# Shaping a minibinder against a dTTP/UTP pyrophosphatase

Our target was the dTTP/UTP pyrophosphatase of Microvenator marinus, or possibly one domain of it.

Target sequence: MILASGSPRRREMMEQMGFKVHVRPSDIPEIPDENEGPMAYTRRLCEEKARSVSSNLDSDLWVLAADTVVVQDEKILEKPGDFEHAVSMLKLLSGRWHEVITSFCWNRADVLRVESVTTRVKFWDLDAKTIADYVNSGEPMDKAGAYGIQGLGGLLVEEIEGSFHSVVGLPISHVVRMLNALESESK

The starting minibinder, 68 residues long: MRRSRNVRRLRRMREFQLEFLERAYLRYAEKNKDNPELVEFFFRAFQKNQKHVNRSFDRELRYLRDDR

Predicted starting complex, target first:
């Protein structure tokens, strides 16, 4: 299979499930359309990533694309630009519930199927030292919402309603189940 | 069978996740060893996060099995 993502976490999860993974990152613009909600945005992005990679292939391999956003107060929190931006994002998330939306898509030729998983995540009340220490680890800088649940950022999380692996970057059981269904349907 | 291999793979994935979480806790605890209240907070957070990981994997195992 082809993974249309540069995420090491997504690659590792697919490899752990026994896939032979060929990484082909996409470079499409990641800009919300006017009046586009976060879920619609992630679904559109993962479809565009998959089609962008699939259109340049001379093979019948399945392409997997995904997109993950962190949502607070109906606003998408992207990757932080610097230390201070990461600190301000974590202060915004501190002591509150937020949503993590991961959409994924399987594509091969004209077959394309999209699924979305929403997870609610609550942070502990975090003091300034805890936030600064976490940001100084460097872990937040390549992650939406300035945290990663799999590593040190997992210590910031009080509660989860939904899928831990979706917050990591792929709802892995949904991903595998969808491919099995698609392969059965395409006989 | 394919379902049996996927169950074994998910169990190994759970083990790796729990190992990552434990290493994260141990690193934070060592870095902050001079602040015992913070270390205790991290330990409680670590224990709660272990529960979240296990619950998520149990749900994913059930979901994968129901797909026949």
């Amino acid at each position: 299979m082809i993974l249309a993502s540069g995420s090491p976490r997504r690659r590792e999860m697919m490899e752990q499930m026994g896939f032979k993974v060929h990484v082909r990152p996409s470079d499409i613009p990641e800009i919300p359309d006017e009046n586009e909600g976060p879920m619609a945005y992630t679904r559109r992005l993962c479809e565009e990533k998959a089609r962008s990679v699939s259109s340049n292939l001379d093979s019948d391999l399945w392409v997997l694309a995904a997109d993950t956003v962190v949502v607070q107060d109906e606003k998408i929190l992207e990757k932080p630009g610097d230390f201070e931006h990461a600190v301000s994002m974590l202060k915004l998330l501190s002591g509150r519930w937020h949503e993590v939306i991961t959409s994924f898509c399987w594509n091969r030729a004209d077959v394309l199927r999209v699924e979305s998983v929403t997870t609610r995540v609550k942070f502990w009340d975090l003091d300034a030292k805890t936030i600064a220490d976490y940001v100084n680890s460097g872990e937040p800088m390549d992650k939406a919402g300035a945290y990663g649940i799999q590593g040190l950022g997992g210590l910031l999380v009080e509660e989860i309603e939904g899928s831990f692996h979706s917050v990591v970057g792929l709802p892995i059981s949904h991903v595998v189940r969808m491919l099995n269904a698609l392969e059965s349907e395409s006989k | 069978m394919r379902r049996s291999r996927n169950v074994r793979r998910l169990r190994r994935m759970r083990e790796f996740q729990l190992e990552f979480l434990e290493r994260a806790y141990l690193r934070y605890a060592e870095k902050n060893k001079d602040n015992p209240e913070l270390v205790e907070f991290f330990f409680r957070a670590f224990q709660k996060n272990q529960k979240h990981v296990n619950r998520s994997f149990d749900r994913e195992l059930r979901y994968l099995r129901d797909d026949r």

The site on the target combined hydrophobic side chains, including Met17, Trp124, Leu155 and Phe164, with exposed backbone and charged residues such as Glu159 and Arg177. The binder laid two helices across it. From here on, target residues are always marked as such, and all others belong to the binder.

Every structure here was computed, and every verdict on binding is a prediction drawn from a modelled interface, not a measurement.

## 1. Lys31 and Leu64

The first mutant put glutamine in place of Lys31 and glutamate in place of Leu64, and predicted affinity fell sharply. The original residues had only grazed target Asp133 and Val176, respectively. Removing a positive charge near an acid, or setting a carboxylate beside a valine, could be costly, but the mutant could not be placed reliably on the target, so the cause stayed unclear. The starting design was kept.

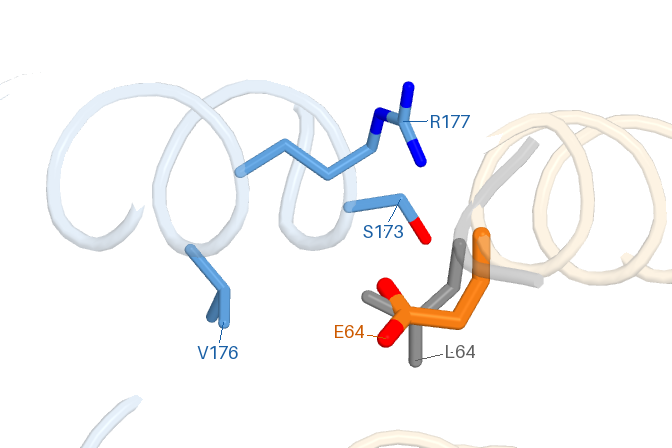
Glutamate in place of Leu64 near target Ser173, Val176 and Arg177, with the old side chain gray, the new one orange and target residues blue. The close-ups each come from a single predicted structure, whose polar contacts are dashed; the text counts only contacts that most of the models share.

## 2. Phe57

Isoleucine in place of Phe57, in the second helix, was predicted to boost binding greatly. The ring had rested on target His165, whereas isoleucine met both target Phe164 and His165. Nearby, Ser56 and Glu60 gained hydrogen bonds to the target's Gly162 backbone and Ser163, suggesting that the smaller, branched side chain let the helix settle more snugly. This became the best design so far.

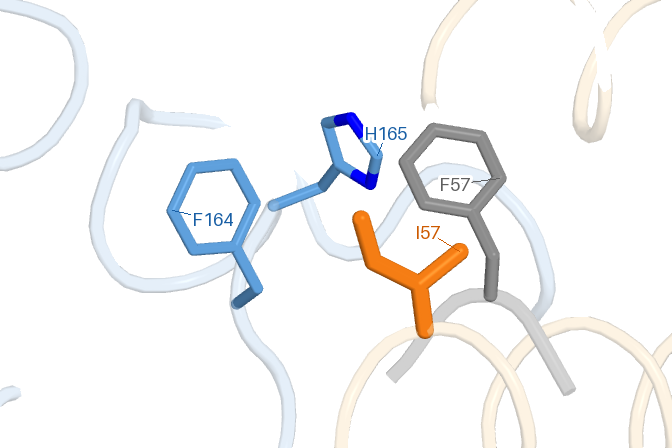
Isoleucine in place of Phe57, beside target Phe164 and His165.

## 3. Arg9 and Asn49

With asparagine in place of Arg9 and histidine in place of Asn49, the modelled interface improved. Position 9 kept its packing and backbone hydrogen bond with target Met17. Asn49 had hydrogen-bonded to the backbone of target Gly154 and Val157; histidine lay against both and also reached target Ile149. Its ring may have filled that space better, though neither change was tested alone. Both were carried forward.

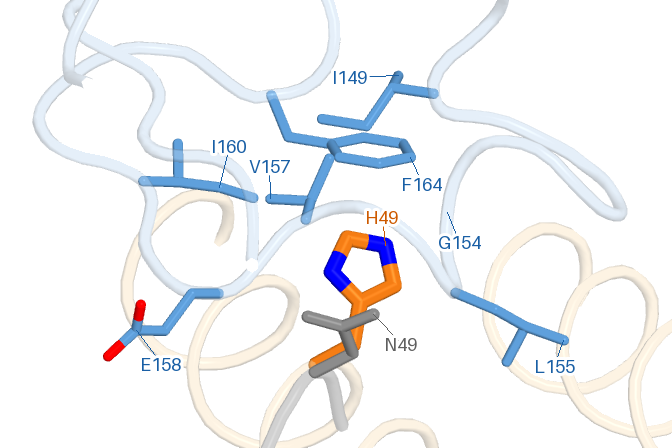
Histidine in place of Asn49, among target Ile149, Gly154 and Val157.

## 4. Leu38, Phe42, Glu60 and Tyr63

Next came lysine in place of Leu38, tyrosine in place of Phe42, aspartate in place of Glu60 and arginine in place of Tyr63, and predicted affinity rose. Where Leu38 had lacked a steady partner, lysine formed a salt bridge with target Asp127 and a hydrogen bond to target Thr130. Tyr42 stayed on target Leu155 but gave up target Thr130.

Farther along the second helix, the shorter Asp60 traded hydrogen bonds with target Ser163, Phe164 and His165 for one with target Ser173. Arg63 bonded to that serine too, while preserving the tyrosine's contacts. New polar anchors at both ends of the helix may explain the gain, and all four changes entered the best design so far.

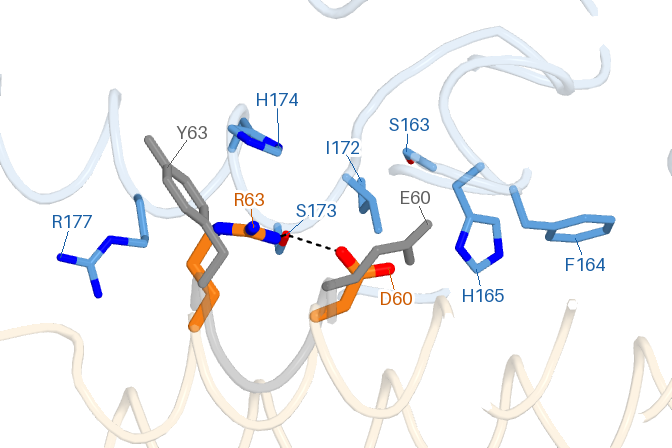
Arginine in place of Tyr63 and aspartate in place of Glu60, near target His165, Ser173 and Arg177.

## 5. Leu10, Leu21, Phe46 and Asp67

A mutant with isoleucine in place of Leu10, tyrosine in place of Leu21, leucine in place of Phe46 and asparagine in place of Asp67 scored far below the best design so far. Ile10 still met target Met17, but Tyr21 left target Leu155 for target Ile149, Gln150 and Gly154. Position 46 lost its faint touch on that same leucine, and position 67 let go of target Arg177 and Asn180. Poorer cover of target Leu155 was one plausible cause. Nothing was kept.

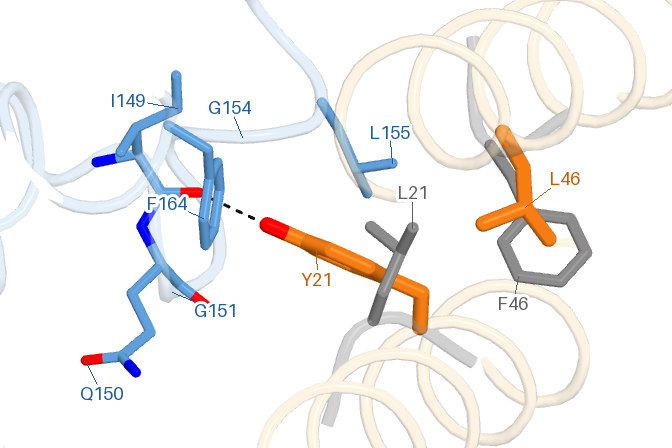
Tyrosine in place of Leu21 and leucine in place of Phe46, around target Ile149, Gln150 and Leu155.

## 6. Ala45 and Asp66

Leucine in place of Ala45, with alanine in place of Asp66, was predicted to impair binding severely. Ala45 had nestled against target Trp124 and Leu155; leucine touched only the tryptophan, and nearby Lys48 lost its salt bridge to target Glu158. Position 66 brushed target Arg177 either way. Crowding at position 45 seemed the likelier problem, and the pair was dropped.

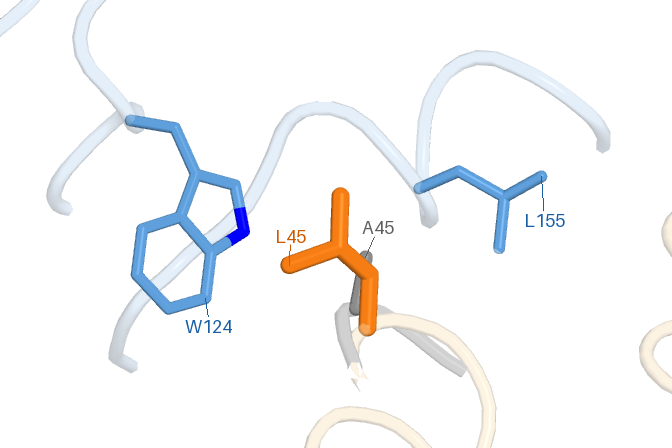
Leucine in place of Ala45, beside target Trp124 and Leu155.

## 7. Asp66 and Asp67

Alanine in place of Asp66 and proline in place of Asp67 left predicted affinity about level. Proline gave up the hydrogen bond to target Asn180 and most contact with target Arg177, while the backbone of Ala66 bonded to that arginine. Either these effects cancelled or the tail contributed little. Neither change was adopted.

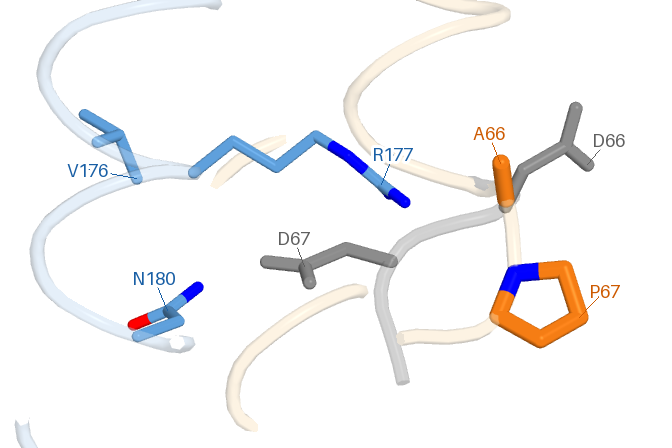
Proline in place of Asp67 and alanine in place of Asp66, near target Arg177 and Asn180.

## 8. Arg8

Alanine in place of Arg8 made no appreciable difference to predicted binding. Neither side chain made lasting contact with the target from this first-helix position, which probably explains the indifference. Arginine stayed.

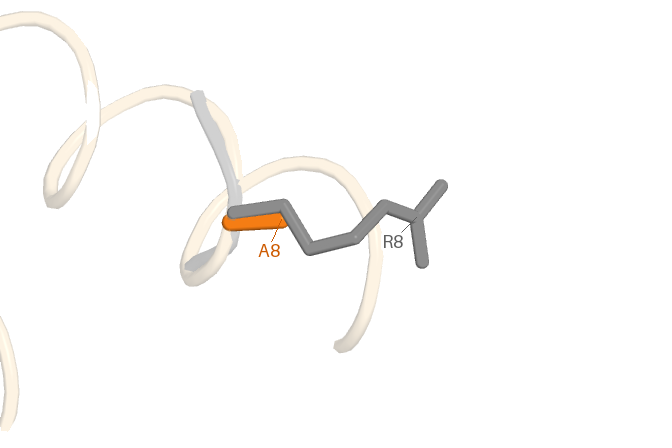
Alanine in place of Arg8, with no target residue close enough to draw.

## 9. Asn6, Tyr28, His52 and Asp67

This mutant carried glutamine in place of Asn6, phenylalanine in place of Tyr28, isoleucine in place of His52 and proline in place of Asp67, and it scored alongside the best design so far. Gln6 moved from target Met17 to target Val176 and Asn180, and Phe28 added packing on target Asp133 and Leu152. Ile52 still lay against target Glu159 and Ile160 but could not make histidine's hydrogen bonds, while Pro67 disengaged. Gains may have offset losses; none of the changes was retained.

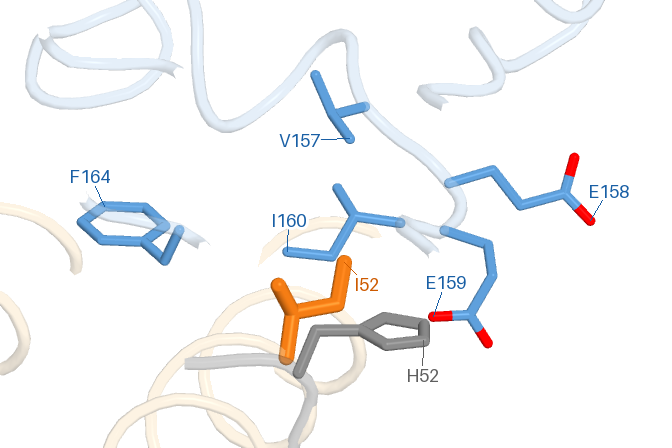
Isoleucine in place of His52, by target Glu158, Glu159 and Ile160.

## 10. Ala45 and Lys48

With leucine in place of Ala45 and histidine in place of Lys48, the modelled interface deteriorated badly. Leu45 again missed target Leu155. Histidine kept the lysine's packing and bonded to the backbone of target Glu158, but the salt bridges to target Glu158 and Glu159 vanished, as expected for a mostly neutral side chain. Both added bulk and lost charge could have hurt, and the mutant was set aside.

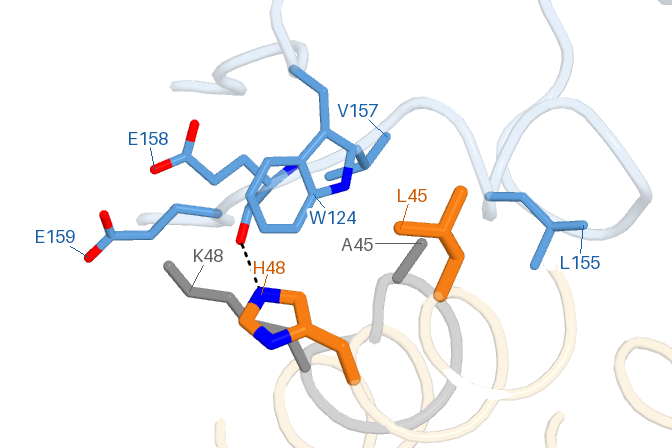
Histidine in place of Lys48 and leucine in place of Ala45, near target Trp124, Leu155, Glu158 and Glu159.

## 11. Gln17 and Ala45

Glutamate in place of Gln17, together with leucine in place of Ala45, was predicted to diminish binding greatly. Glutamate exchanged a hydrogen bond to the backbone of target Gln150 for bonds to the side chains of target Gln150 and His165, plus a salt bridge with target Arg9. Yet positions 45 and 21 both lost target Leu155. The new polar contacts apparently could not make up for disturbed packing, so both changes were discarded.

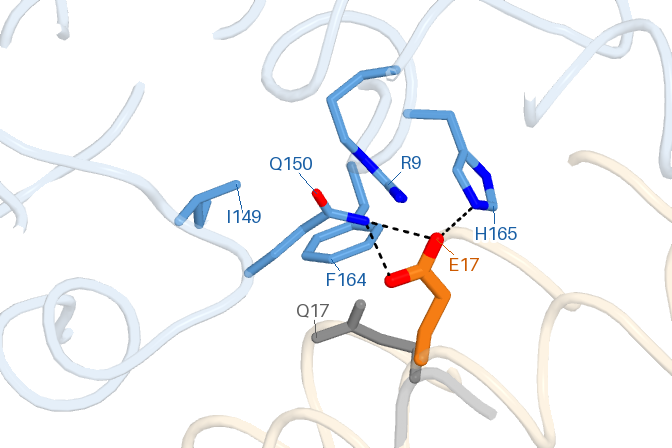
Glutamate in place of Gln17, among target Arg9, Gln150, Phe164 and His165.

## 12. Val53

With methionine in place of Val53, predicted affinity held steady. Both side chains leaned on target Phe164, suggesting that this ring accepted either hydrophobic partner without rewarding extra length. Valine remained.

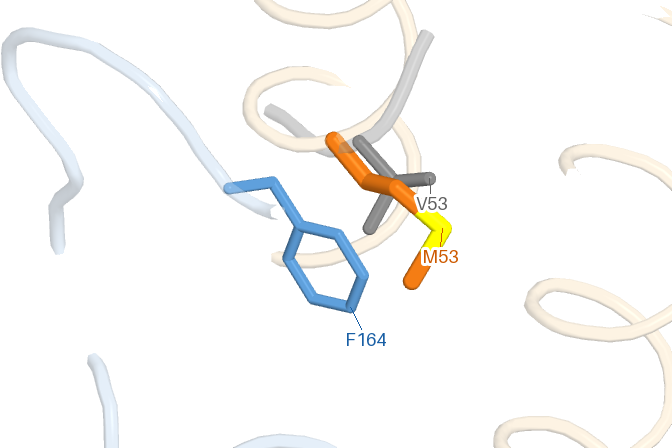
Methionine in place of Val53, beside target Phe164.

## 13. Asn9, Phe16, Gln17 and Tyr42

Isoleucine in place of Asn9, tryptophan in place of Phe16, arginine in place of Gln17 and phenylalanine in place of Tyr42 together scored far below the best design so far. Trp16 pressed more fully on target Gln16, and Phe42 regained target Thr130. However, Ile9 lost the hydrogen bond to the backbone of target Met17, and Arg17 abandoned target Gln150 and Phe164. A long cation may fit poorly near target Arg9, although four simultaneous changes left the cause open. All were rejected.

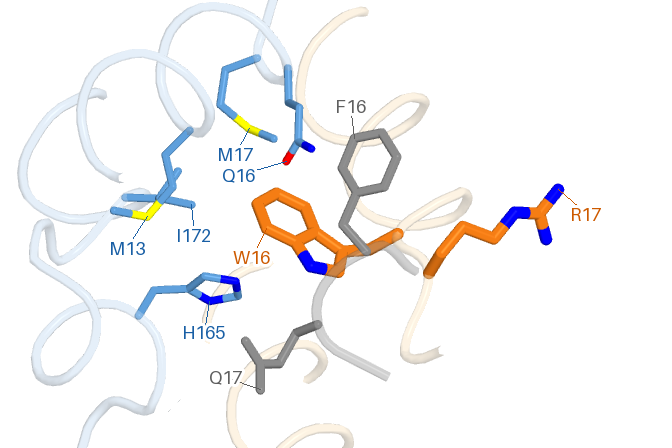
Arginine in place of Gln17 and tryptophan in place of Phe16, with the old binder laid onto the new pose, near target Met13, Gln16 and His165.

## 14. Asp66

On its own, alanine in place of Asp66 left predicted binding essentially unchanged. Either residue merely skimmed target Arg177, and aspartate was kept. This pointed to Leu45 as the source of the large predicted loss in mutant 6.

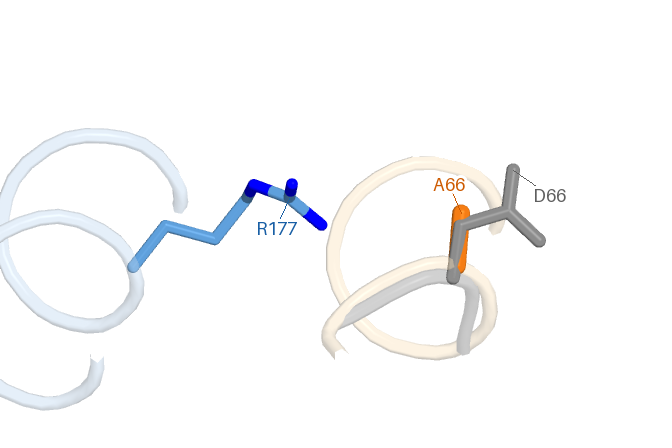
Alanine in place of Asp66, near target Arg177.

## 15. Asp67 and Arg68

Proline in place of Asp67 and glutamine in place of Arg68 scored on a par with the best design so far. The hydrogen bond to target Asn180 disappeared again, and both new residues only brushed target Arg177. The tail's contacts looked dispensable, and the design stayed as it was.

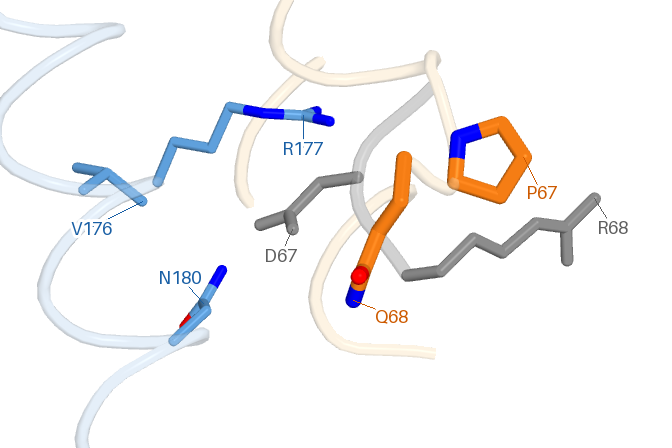
Proline in place of Asp67 and glutamine in place of Arg68, near target Val176, Arg177 and Asn180.

## 16. Lys33 and Arg68

With alanine in place of Lys33 and glutamine in place of Arg68, the modelled interface was no better or worse. Neither loop position engaged the target steadily before or after, so their charges probably mattered little. The changes were not carried forward.

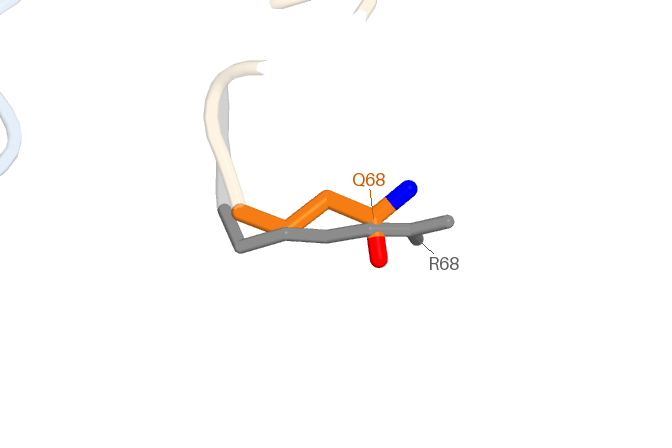
Glutamine in place of Arg68, with no target residue within drawing range.

## 17. Arg2 and Phe41

Given threonine in place of Arg2 and lysine in place of Phe41, predicted affinity fell steeply. Arg2 had offered a hydrogen bond to target Asn180 and a salt bridge to target Glu183, while Phe41 had rested against target Trp124. Neither replacement found a steady partner. Losing the charge pair, the aromatic packing or both could explain the result, and the original residues stayed.

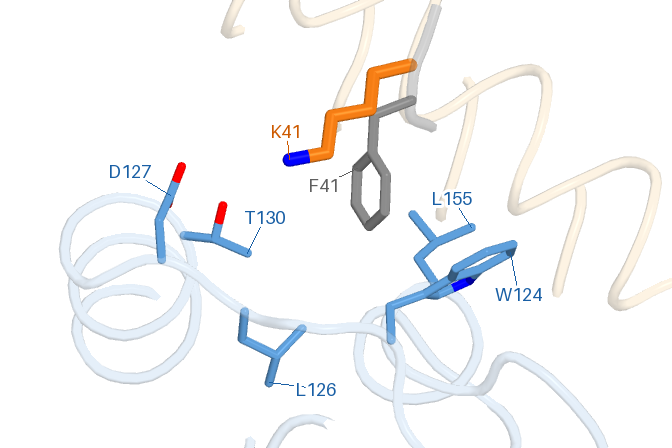
Lysine in place of Phe41, near target Trp124, Thr130 and Leu155.

## 18. Arg68

Glutamine in place of Arg68, alone this time, scarcely moved predicted affinity. The terminal residue had no stable target contact in either form, consistent with mutants 15 and 16, and the change was not kept.

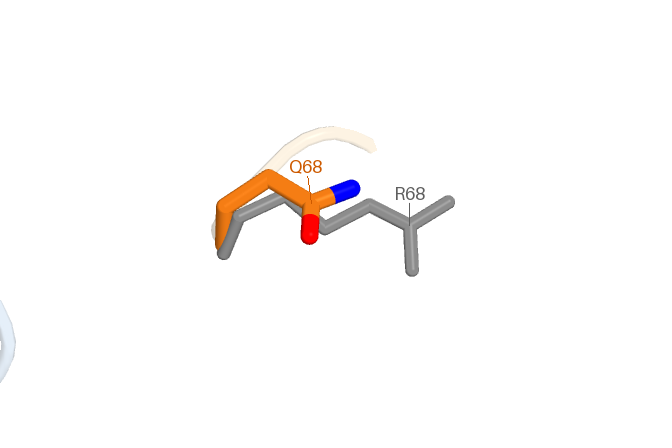
Glutamine in place of Arg68, with no target residue near enough to show.

## What this target wants from a binder

The best design overall was mutant 4, which carried Asn9, Lys38, Tyr42, His49, Ile57, Asp60 and Arg63. It scored far above the start, and its interface was predicted with confidence.

Final sequence: MRRSRNVRNLRRMREFQLEFLERAYLRYAEKNKDNPEKVEFYFRAFQKHQKHVNRSIDRDLRRLRDDR

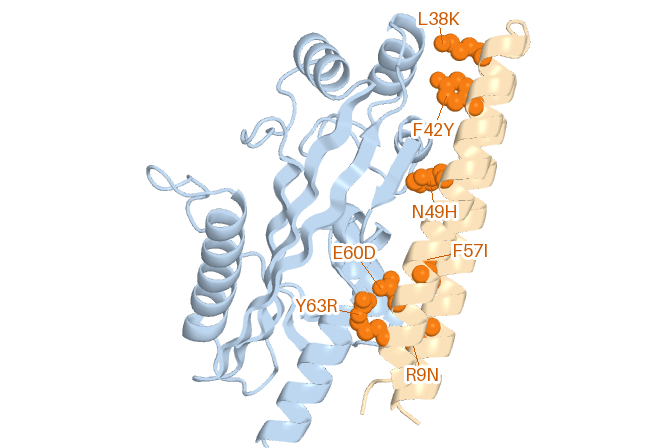
The final complex, with the target pale blue, the binder pale orange and side chains that differ from the start as orange spheres.

The predictions favored closely fitted hydrophobic packing. The clearest lesson was isoleucine rather than phenylalanine at position 57, by target Phe164 and His165, with valine or methionine acceptable at 53. Around target Trp124 and Leu155, the favored design had leucine at 21, aromatic rings at 41 and 42, and a small alanine at 45. Leu10 and Met13 covered target Met17.

Around that packing, the predictions favored matched polar partners, though this evidence came from grouped changes: Arg2, Lys38 and Lys48 facing target acids, Gln17 and His49 meeting exposed target backbone, and Asp60 and Arg63 sharing target Ser173. Positions 8, 33 and 66 to 68 appeared tolerant but offered no predicted gain.

Above all, the predictions argued against bulk at position 45, since every mutant with leucine there scored far lower. More tentatively, they discouraged arginine at 17, tyrosine at 21, charges at hydrophobic positions 41 and 64, and the removal of basic residues that face the target's acids.